# A nanobody against GrpE

The target is GrpE from Gammaproteobacteria, the nucleotide exchange factor of the chaperone DnaK. The site spans methionine-rich strands, nearby loops and part of a helix bearing charged side chains.

Target sequence: MSNQTNKAQDNQVEEIVEGELLNENATEATDEASLMDELTQANFRVEELEKALQEAEAKVDAQKDSVIRAAAEVDNIRRRSAMDVEKAHKFALEKFINELLPVLDNMERALQGTDAEAEATKAIYEGVELTAKSFMSTVEKFGLVQVDPQGDTFNPELHQAIGMQPSADFPANTVMMVMQKGYTLNERLLRPAMVMVSQG

Starting nanobody (VHH): EVQLVESGGGLVQPGGSLTLSCAASGFTFSNYFMAWYRQAPGKKRELVAGVLYDGYTKYMDSVKGRFTISRDNAKNSVYLQMNSLRAEDTAVYYCAANYPERPDEPYWGQGTLVTVSS

The predicted pose of the binder on its target:
């Protein structure tokens, strides 16, 4: 509004064209016209800079969002990768221990087939017995537990019946004979004990 | 048709030896748990010994150290070597085949009589 009063003074000069005779009045009117032109150019520059600033701020905000999403994706990949490694490790341990069960079975078979009191084979018997104990002690550190339910109540969560018969010597639902010992690894069943069950 | 045919029974003196055989047909022998049972006069049939499909054997305490069970998967046969026979071993001996998924439905042979008498 105050600048418009200056415009009125500026209007004495249509005459930059009238030249030097009106130069003093024309100079004052020309000065107001020139100031208005400078103000118009300054306002245009301000609008351009505000638009550029708004675009720059939008780009910064978009980059921040992109970084946040990338960080979340990295965290998800890390969690999934850690889970995959743990599953692979546990699977490999279970598979390895399962492949060792015949070794335990064969050492037991060797002990059962050898007379512990026979002088000619006593040293071999004792050597196998010590080896079996050491082997079992070693795998127990990894959470292997033997299932040997001779005389116990049949438990279908840990035992597999491979035959059933009446027996006067055993209560119903009782394990009369363990054909093959079972094993758990960290409370997970690797192999059930294979048993003969009394029906009473 | 499933068949289990026992043979080798007979009369033997105390302390003697006898070998029982069981020939199997009509099923995939190598997938079955094989066992010998016996039934003395007036008594229930009882388990004597068993052999798993991989050849692992177990015995009831009454025969442990005297009897040996074995199998030959190539011949579809199971055997019971009986040594140091006693009068209480007198019984009809039966061959049995169990499929692990049906433990209460064994196949039975006809039996072979073993008499231990002086």
């Amino acid at each position: 509004m105050s600048n418009q009063t200056n415009k009125a003074q500026d209007n004495q000069v249509e005459e930059i064209v009238e030249g030097e005779l009106l130069n003093e009045n024309a100079t004052e009117a020309t000065d107001e016209a020139s100031l208005m032109d400078e103000l118009t150019q300054a306002n245009f520059r301000v609008e351009e800079l505000e638009k550029a600033l708004q675009e720059a701020e939008a780009k910064v905000d978009a980059q921040k969002d992109s970084v946040i999403r990338a960080a979340a994706e990295v965290d998800n990949i890390r969690r999934r990768s850690a889970m995959d490694v743990e599953k692979a490790h546990k699977f490999a341990l279970e598979k390895f221990i399962n492949e060792l069960l015949p070794v335990l079975d064969n050492m037991e078979r060797a002990l059962q087939g050898t007379d512990a009191e026979a002088e000619a084979t006593k040293a071999i018997y004792e050597g196998v017995e010590l080896t079996a104990k050491s082997f079992m002690s070693t795998v127990e550190k990894f959470g292997l537990v033997q299932v040997d339910p001779q005389g116990d109540t049949f438990n279908p969560e840990l035992h597999q019946a491979i035959g059933m018969q009446p027996s006067a010597d055993f209560p119903a639902n009782t394990v009369m004979m363990v054909m093959q010992k079972g094993y758990t690894l960290n409370e997970r069943l690797l192999r059930p004990a294979m048993v003969m069950v009394s029906q009473g | 048709e499933v068949q289990l045919v026992e043979s080798g029974g007979g009369l033997v003196q105390p302390g003697g030896s006898l070998t029982l055989s069981c020939a199997a047909s009509g099923f995939t022998f190598s997938n079955y748990f094989m066992a010998w049972y016996r039934q003395a006069p007036g008594k229930k049939r009882e388990l004597v010994a068993g052999v798993l499909y991989d050849g692992y054997t177990k015995y009831m305490d009454s025969v442990k150290g005297r009897f040996t069970i074995s199998r030959d998967n190539a011949k579809n046969s199971v055997y019971l070597q009986m040594n140091s026979l006693r009068a209480e071993d007198t019984a009809v001996y039966y061959c049995a085949a169990n499929y692990p998924e049906r433990p209460d439905e064994p196949y039975w042979g006809q039996g072979t009589l073993v008499t231990v008498s002086s």

All structures and outcomes here come from a prediction model, and real binding may differ. Numbering runs sequentially along each chain and follows no antibody scheme. Each trial changes the binder and is compared with the running best, which stays in place unless the trial improves on it.

## The binder's loops and the target's strands

Binder Lys58 lies against target Met177, Val178 and Met179, and binder Asn98 against target Ile162. What does Lys58→Arg + Asn98→Asp do?

The predicted effect is negative. Arg58 keeps the same neighbours and adds a hydrogen bond to the backbone of target Val178, while Asp98 rests on target Gly163. A charge beside this largely nonpolar stretch may be costly, but the trial cannot separate the two changes.

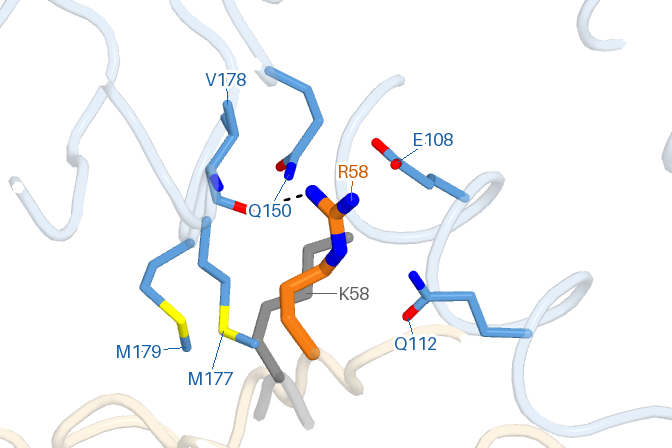
Lys58→Arg near target Met177, Val178 and Met179, with the old side chain gray, the new one orange and target residues blue. Only one of the repeated predictions is pictured each time, with dashes for its possible hydrogen bonds; the text counts only contacts that most of the models share.

How does Phe33→His + Gly50→Arg fare, given that Phe33 covers target Ile162, Met179 and Met196, and Gly50 only grazes Met179?

By the model, this variant is far less likely to bind. It has no reliable placement on the target. Histidine may be too polar for the patch, or arginine too large for the space a glycine leaves.

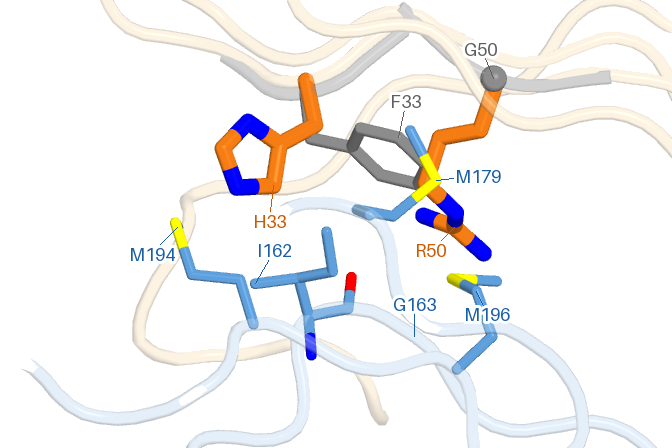
Phe33→His + Gly50→Arg, overlaid on the earlier pose, near target Ile162, Met179 and Met196.

What happens with Asn98→Asp alone, where the asparagine touches target Ile162?

The design is predicted to bind more weakly, and its contacts are uncertain. The two side chains are nearly the same size, so the likely cause is the added charge or the loss of the amide's hydrogen-bond donor.

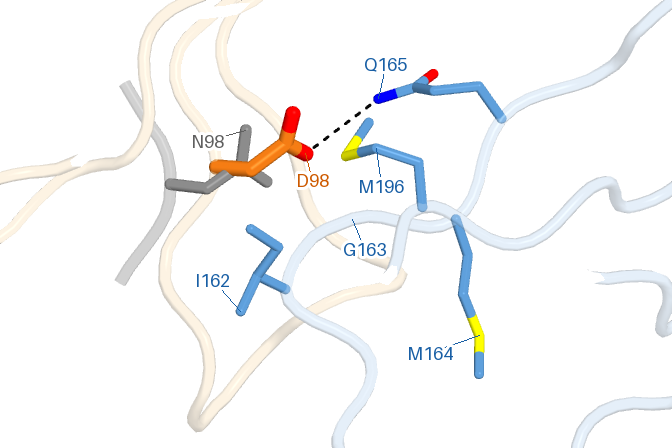
Asn98→Asp near target Ile162 and Gly163.

Pro100 in CDR3 also leans on target Ile162. What follows from Pro100→Tyr?

Binding becomes less likely in the model, which cannot settle on a pose. Proline restricts the backbone and may hold the loop in a shape that tyrosine does not.

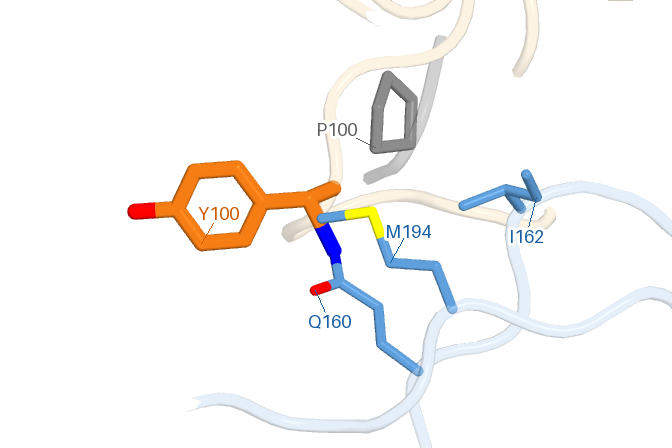
Pro100→Tyr near target Gln160, Ile162 and Met194.

Phe33 sits on target Ile162, Met179 and Met196, and Pro103 on target Ala161, Ile162 and Gly163. What is the effect of Phe33→Trp + Pro103→Thr?

The predicted effect is strongly negative, with no dependable contacts to inspect. The larger ring could crowd the patch, threonine could loosen CDR3, or both.

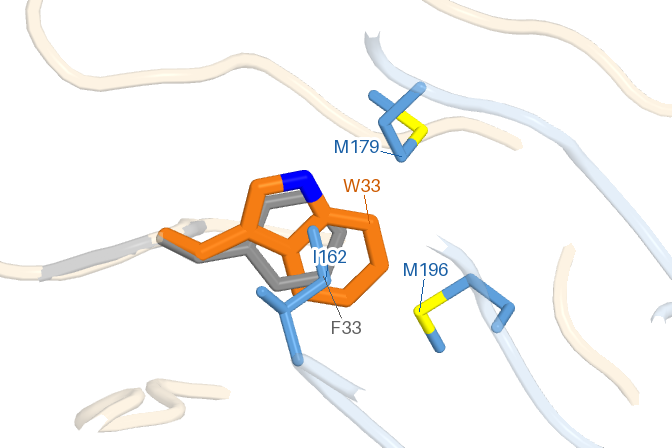
Phe33→Trp, overlaid on the earlier pose, near target Ile162, Met179 and Met196.

Val51 in CDR2 makes only glancing contact with target Met179. How does Val51→Tyr compare?

Weaker binding is predicted, and the binder's position is unclear. This residue usually points into the nanobody's core, so a bulky ring might distort CDR2.

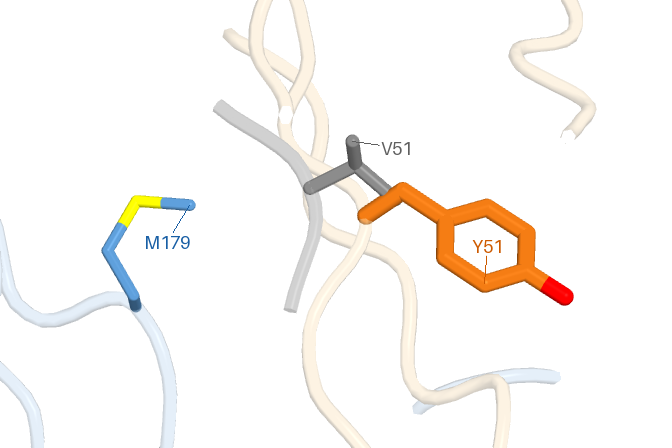
Val51→Tyr near target Met179.

What comes of Tyr59→Ser + Pro103→Glu, where Tyr59 just brushes target Met177 and Pro103 lies along target Ala161 to Gly163?

The variant is predicted to bind much more weakly, and no clear pose emerges. Putting a flexible, charged residue in place of proline is a plausible cause, though losing the tyrosine may also matter.

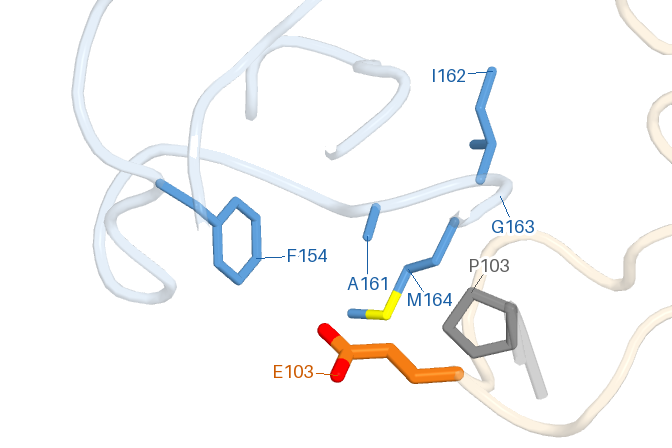
Pro103→Glu near target Ala161, Ile162, Gly163 and Met164.

Phe33 and Pro103 both touch target Ile162. What about Phe33→Met + Pro103→Glu?

The model finds binding far less likely and cannot place the binder reliably. Methionine keeps position 33 nonpolar, which points suspicion at the loss of Pro103 without proving it responsible.

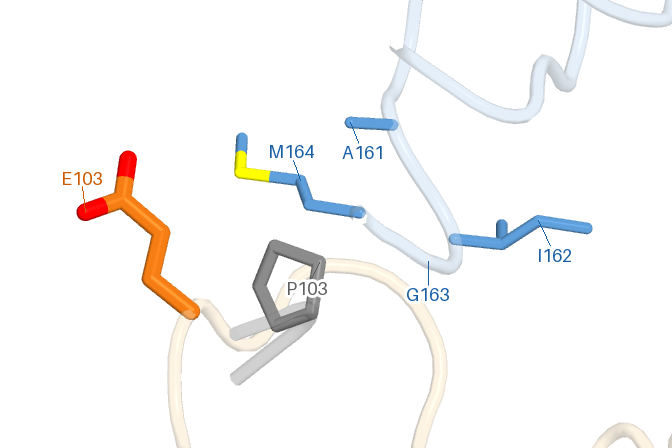
Pro103→Glu, overlaid on the earlier pose, beside target Ala161 to Met164.

## Where the strands meet the helix

Binder Tyr56 touches target Arg109 and Met179 and hydrogen-bonds to target Gln112, while Phe33 covers the patch around target Ile162. What does Phe33→Leu + Tyr56→Ile do?

The predicted effect is positive, and both changes enter the running best. Leu33 keeps contact with target Ile162, Met179 and Met196, so a ring seems unnecessary there. Ile56 loses the hydrogen bond and hardly reaches target Arg109 and Met179. These contacts do not explain the gain, and neither change can be credited alone.

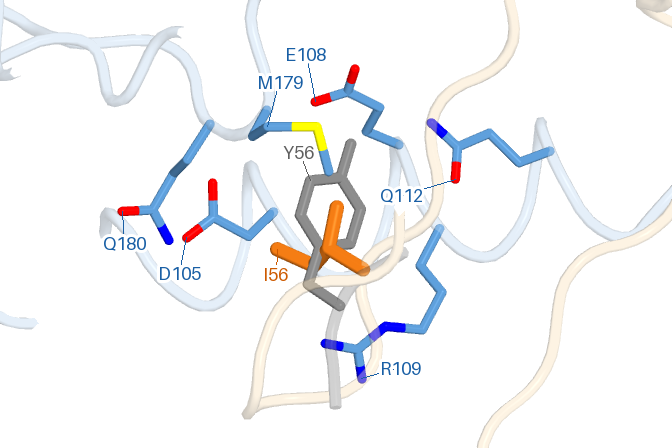
Tyr56→Ile near target Asp105, Arg109, Gln112 and Met179.

## CDR3 and the turn of CDR2

Pro103 now adds a backbone-to-backbone hydrogen bond with target Met164 to its earlier contacts, and binder Pro106 rests on target Gln165. How does Pro103→Ile + Pro106→His fare?

Predicted binding is much weaker, with no trustworthy pose. Removing both prolines may leave CDR3 too flexible to line up with the target's strand.

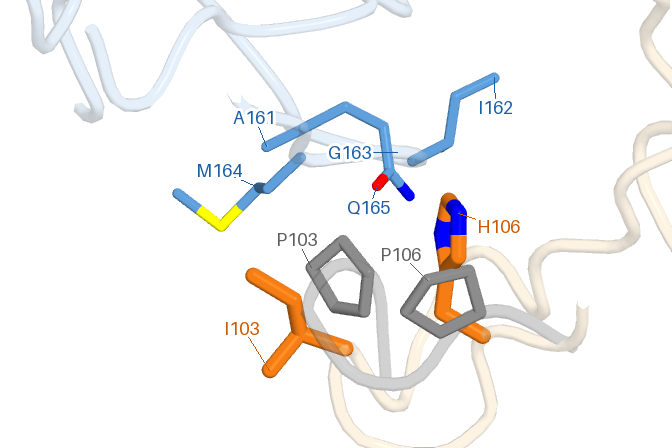
Pro103→Ile + Pro106→His, overlaid on the earlier pose, beside target Ala161 to Gln165.

Gly55 in CDR2 has no consistent contact with the target. What is the effect of Gly55→Asp?

The predicted effect is roughly neutral, so the running best keeps glycine. Aspartate also finds no lasting partner, probably because it faces solvent.

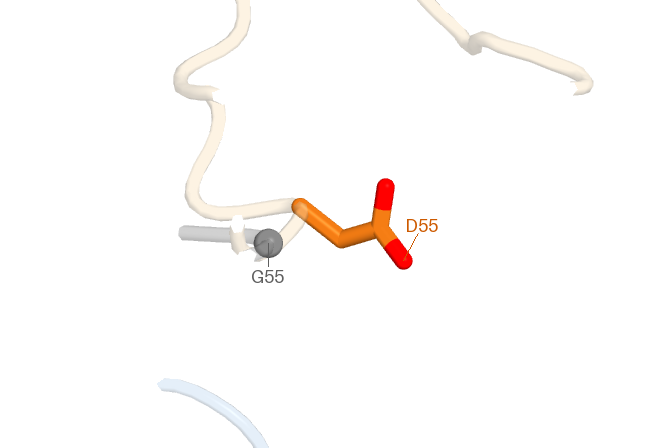
Gly55→Asp, with no target residue close enough to draw.

In the running best, binder Asn98 touches target Gly163 and binder Pro106 touches target Gln165. What follows from Asn98→Met + Pro106→Leu?

This design is far less likely to bind, by the model, and its contacts cannot be read. Either larger side chain could disturb the shape of CDR3.

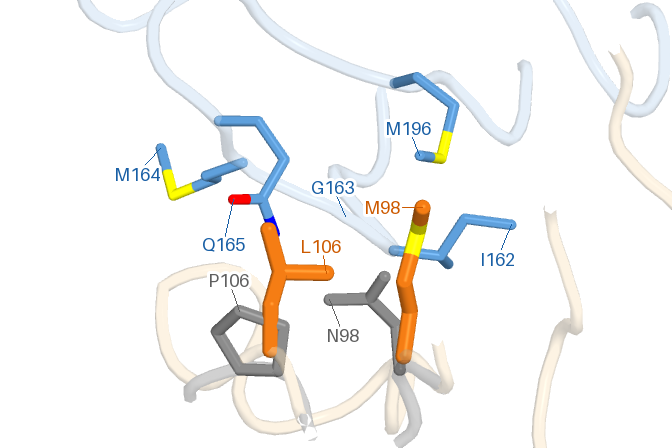
Asn98→Met + Pro106→Leu, overlaid on the earlier pose, near target Gly163 and Gln165.

And Pro106→Leu alone, at that contact with target Gln165?

The predicted effect is again strongly negative, and the pose is unresolved. This change suffices for a large loss. Since leucine is also nonpolar, proline's compact shape or backbone constraint is probably what counts.

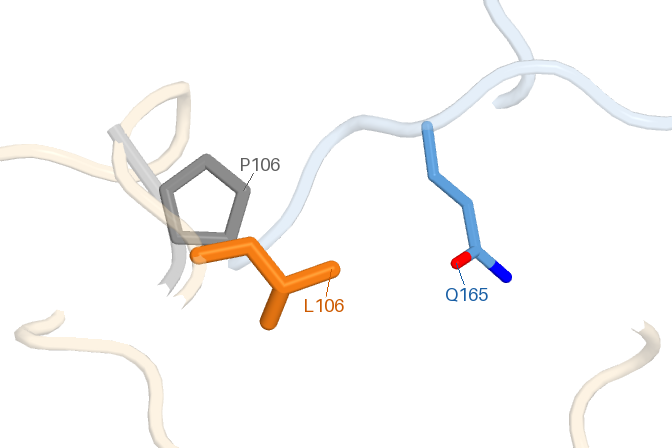
Pro106→Leu beside target Gln165.

## Around target Ile162 and Met179

Leu33 touches target Ile162, Met179 and Met196. Lys58 now forms a salt bridge with target Glu108 and lies on target Met177 and Met179. What does Leu33→Tyr + Lys58→Arg do?

The design is predicted to bind more tightly and becomes the running best. Arg58 keeps the lysine's contacts, adds target Val178 and hydrogen-bonds to the backbones of Val178 and Met179. Of the leucine's partners, Tyr33 retains only Ile162.

Elsewhere, binder Lys44 trades contact with target Ala168 for a hydrogen bond to the backbone of target Gly200. Binder Asn98 and Pro106 ease away from target Gly163 and Gln165. Arginine's extra hydrogen-bond donors may explain the gain, but its share cannot be separated from tyrosine's.

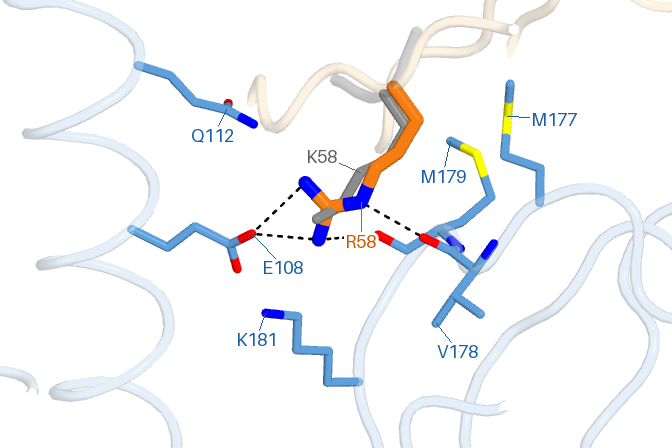
Lys58→Arg near target Glu108, Met177, Val178 and Met179.

Asn98 now only skims target Ile162, Gly163 and Met196. How does Asn98→Asp fare in this setting?

Much weaker binding is predicted. Asp98 presses against target Ile162, where its charge would probably lose water without gaining a partner. A closer contact need not be a favorable one.

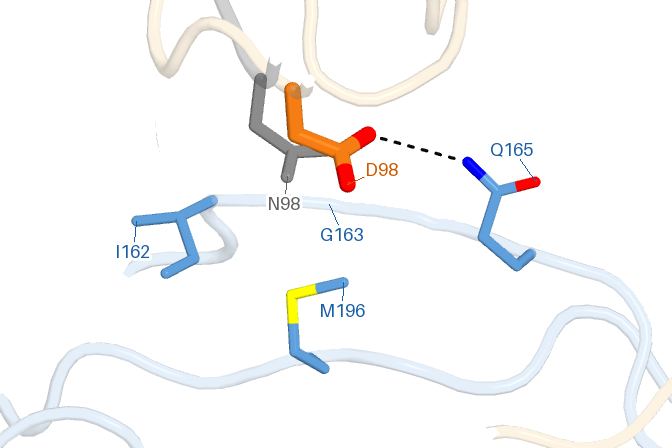
Asn98→Asp near target Ile162, Gly163 and Met196.

Leu52 in CDR2 lies against target Met179 and Gln180. What comes of Leu52→Ile?

The model makes binding more likely, and the change is carried forward. Ile52 touches the same residues, while binder Tyr33 gains contact with target Met179 and binder Pro100 with target Gln160. Against that, Arg58 loses its hydrogen bond to Met179, and binder Asp54 nears the like-charged target Asp105. Branching closer to the backbone may improve the surrounding fit enough to outweigh these costs.

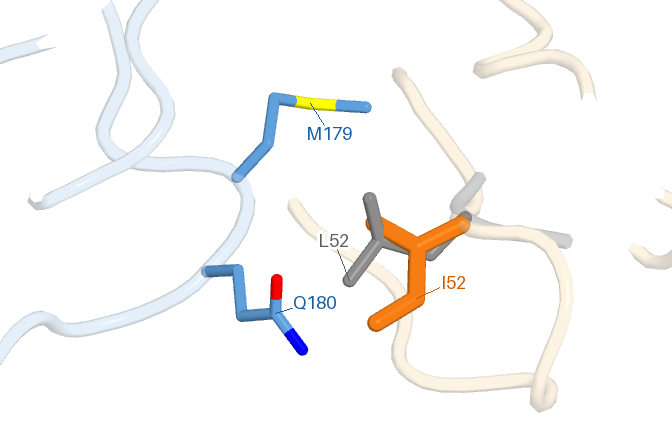
Leu52→Ile beside target Met179 and Gln180.

Arg58 pairs with target Glu108, lies along target Met177 to Met179 and hydrogen-bonds to the Val178 backbone. Binder Asp104 lightly touches target Met164, Gln165 and Gln199. What is the effect of Arg58→Val + Asp104→Leu?

The predicted effect is strongly negative, and no reliable complex emerges. Valine can form neither the salt bridge nor the side-chain hydrogen bond, a likely cost, although Leu104 may also upset CDR3.

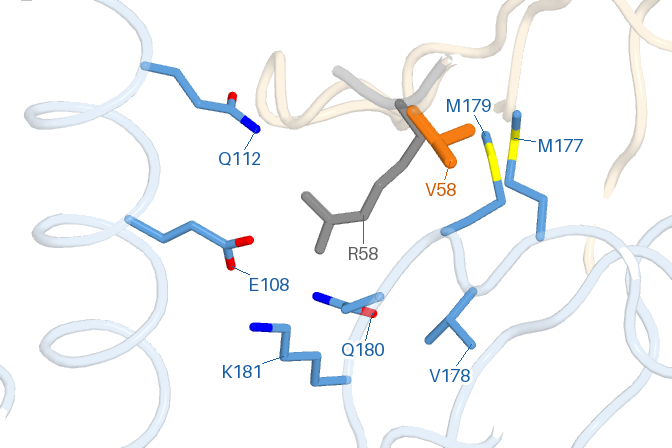
Arg58→Val, overlaid on the earlier pose, near target Glu108 and Met177 to Met179.

## The whole interface

The overall best carries Phe33→Tyr + Leu52→Ile + Tyr56→Ile + Lys58→Arg. It is predicted to bind far more tightly than the starting nanobody, and its interface is modelled with confidence.

Final sequence: EVQLVESGGGLVQPGGSLTLSCAASGFTFSNYYMAWYRQAPGKKRELVAGVIYDGITRYMDSVKGRFTISRDNAKNSVYLQMNSLRAEDTAVYYCAANYPERPDEPYWGQGTLVTVSS

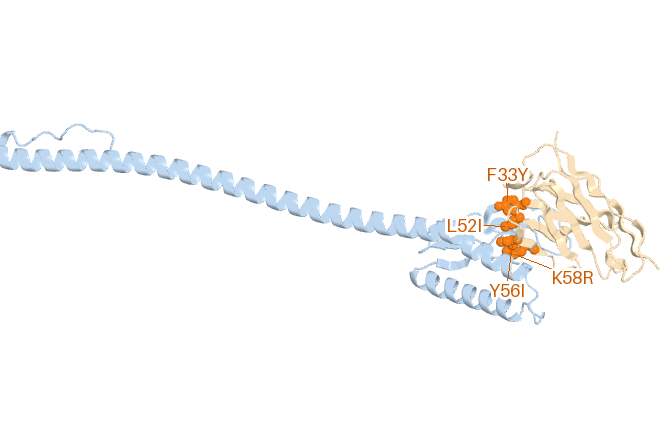
The final complex, with the target pale blue, the binder pale orange and side chains that differ from the start as orange spheres.

The predictions favor a binder that covers target Ile162, Met177, Met179 and Met196 with largely nonpolar side chains. Binder position 33 accepts phenylalanine, leucine or tyrosine, and position 52 does better with isoleucine than leucine. The framework residues Tyr37, Leu47 and Met60 extend this cover, though no trial tests them.

Toward the helix, the favored design pairs opposite charges: binder Asp54 with target Arg109, and binder Arg58 with target Glu108. The long arginine also reaches the strand's backbone, while position 56 can do without an aromatic ring.

In CDR3, the predictions favor neutral Asn98 and prolines at 100, 103 and 106, although the evidence for Pro103 comes only from paired changes. They argue against replacing those prolines, putting a bulky tyrosine at 51, or placing aspartate at 98 beside target Ile162.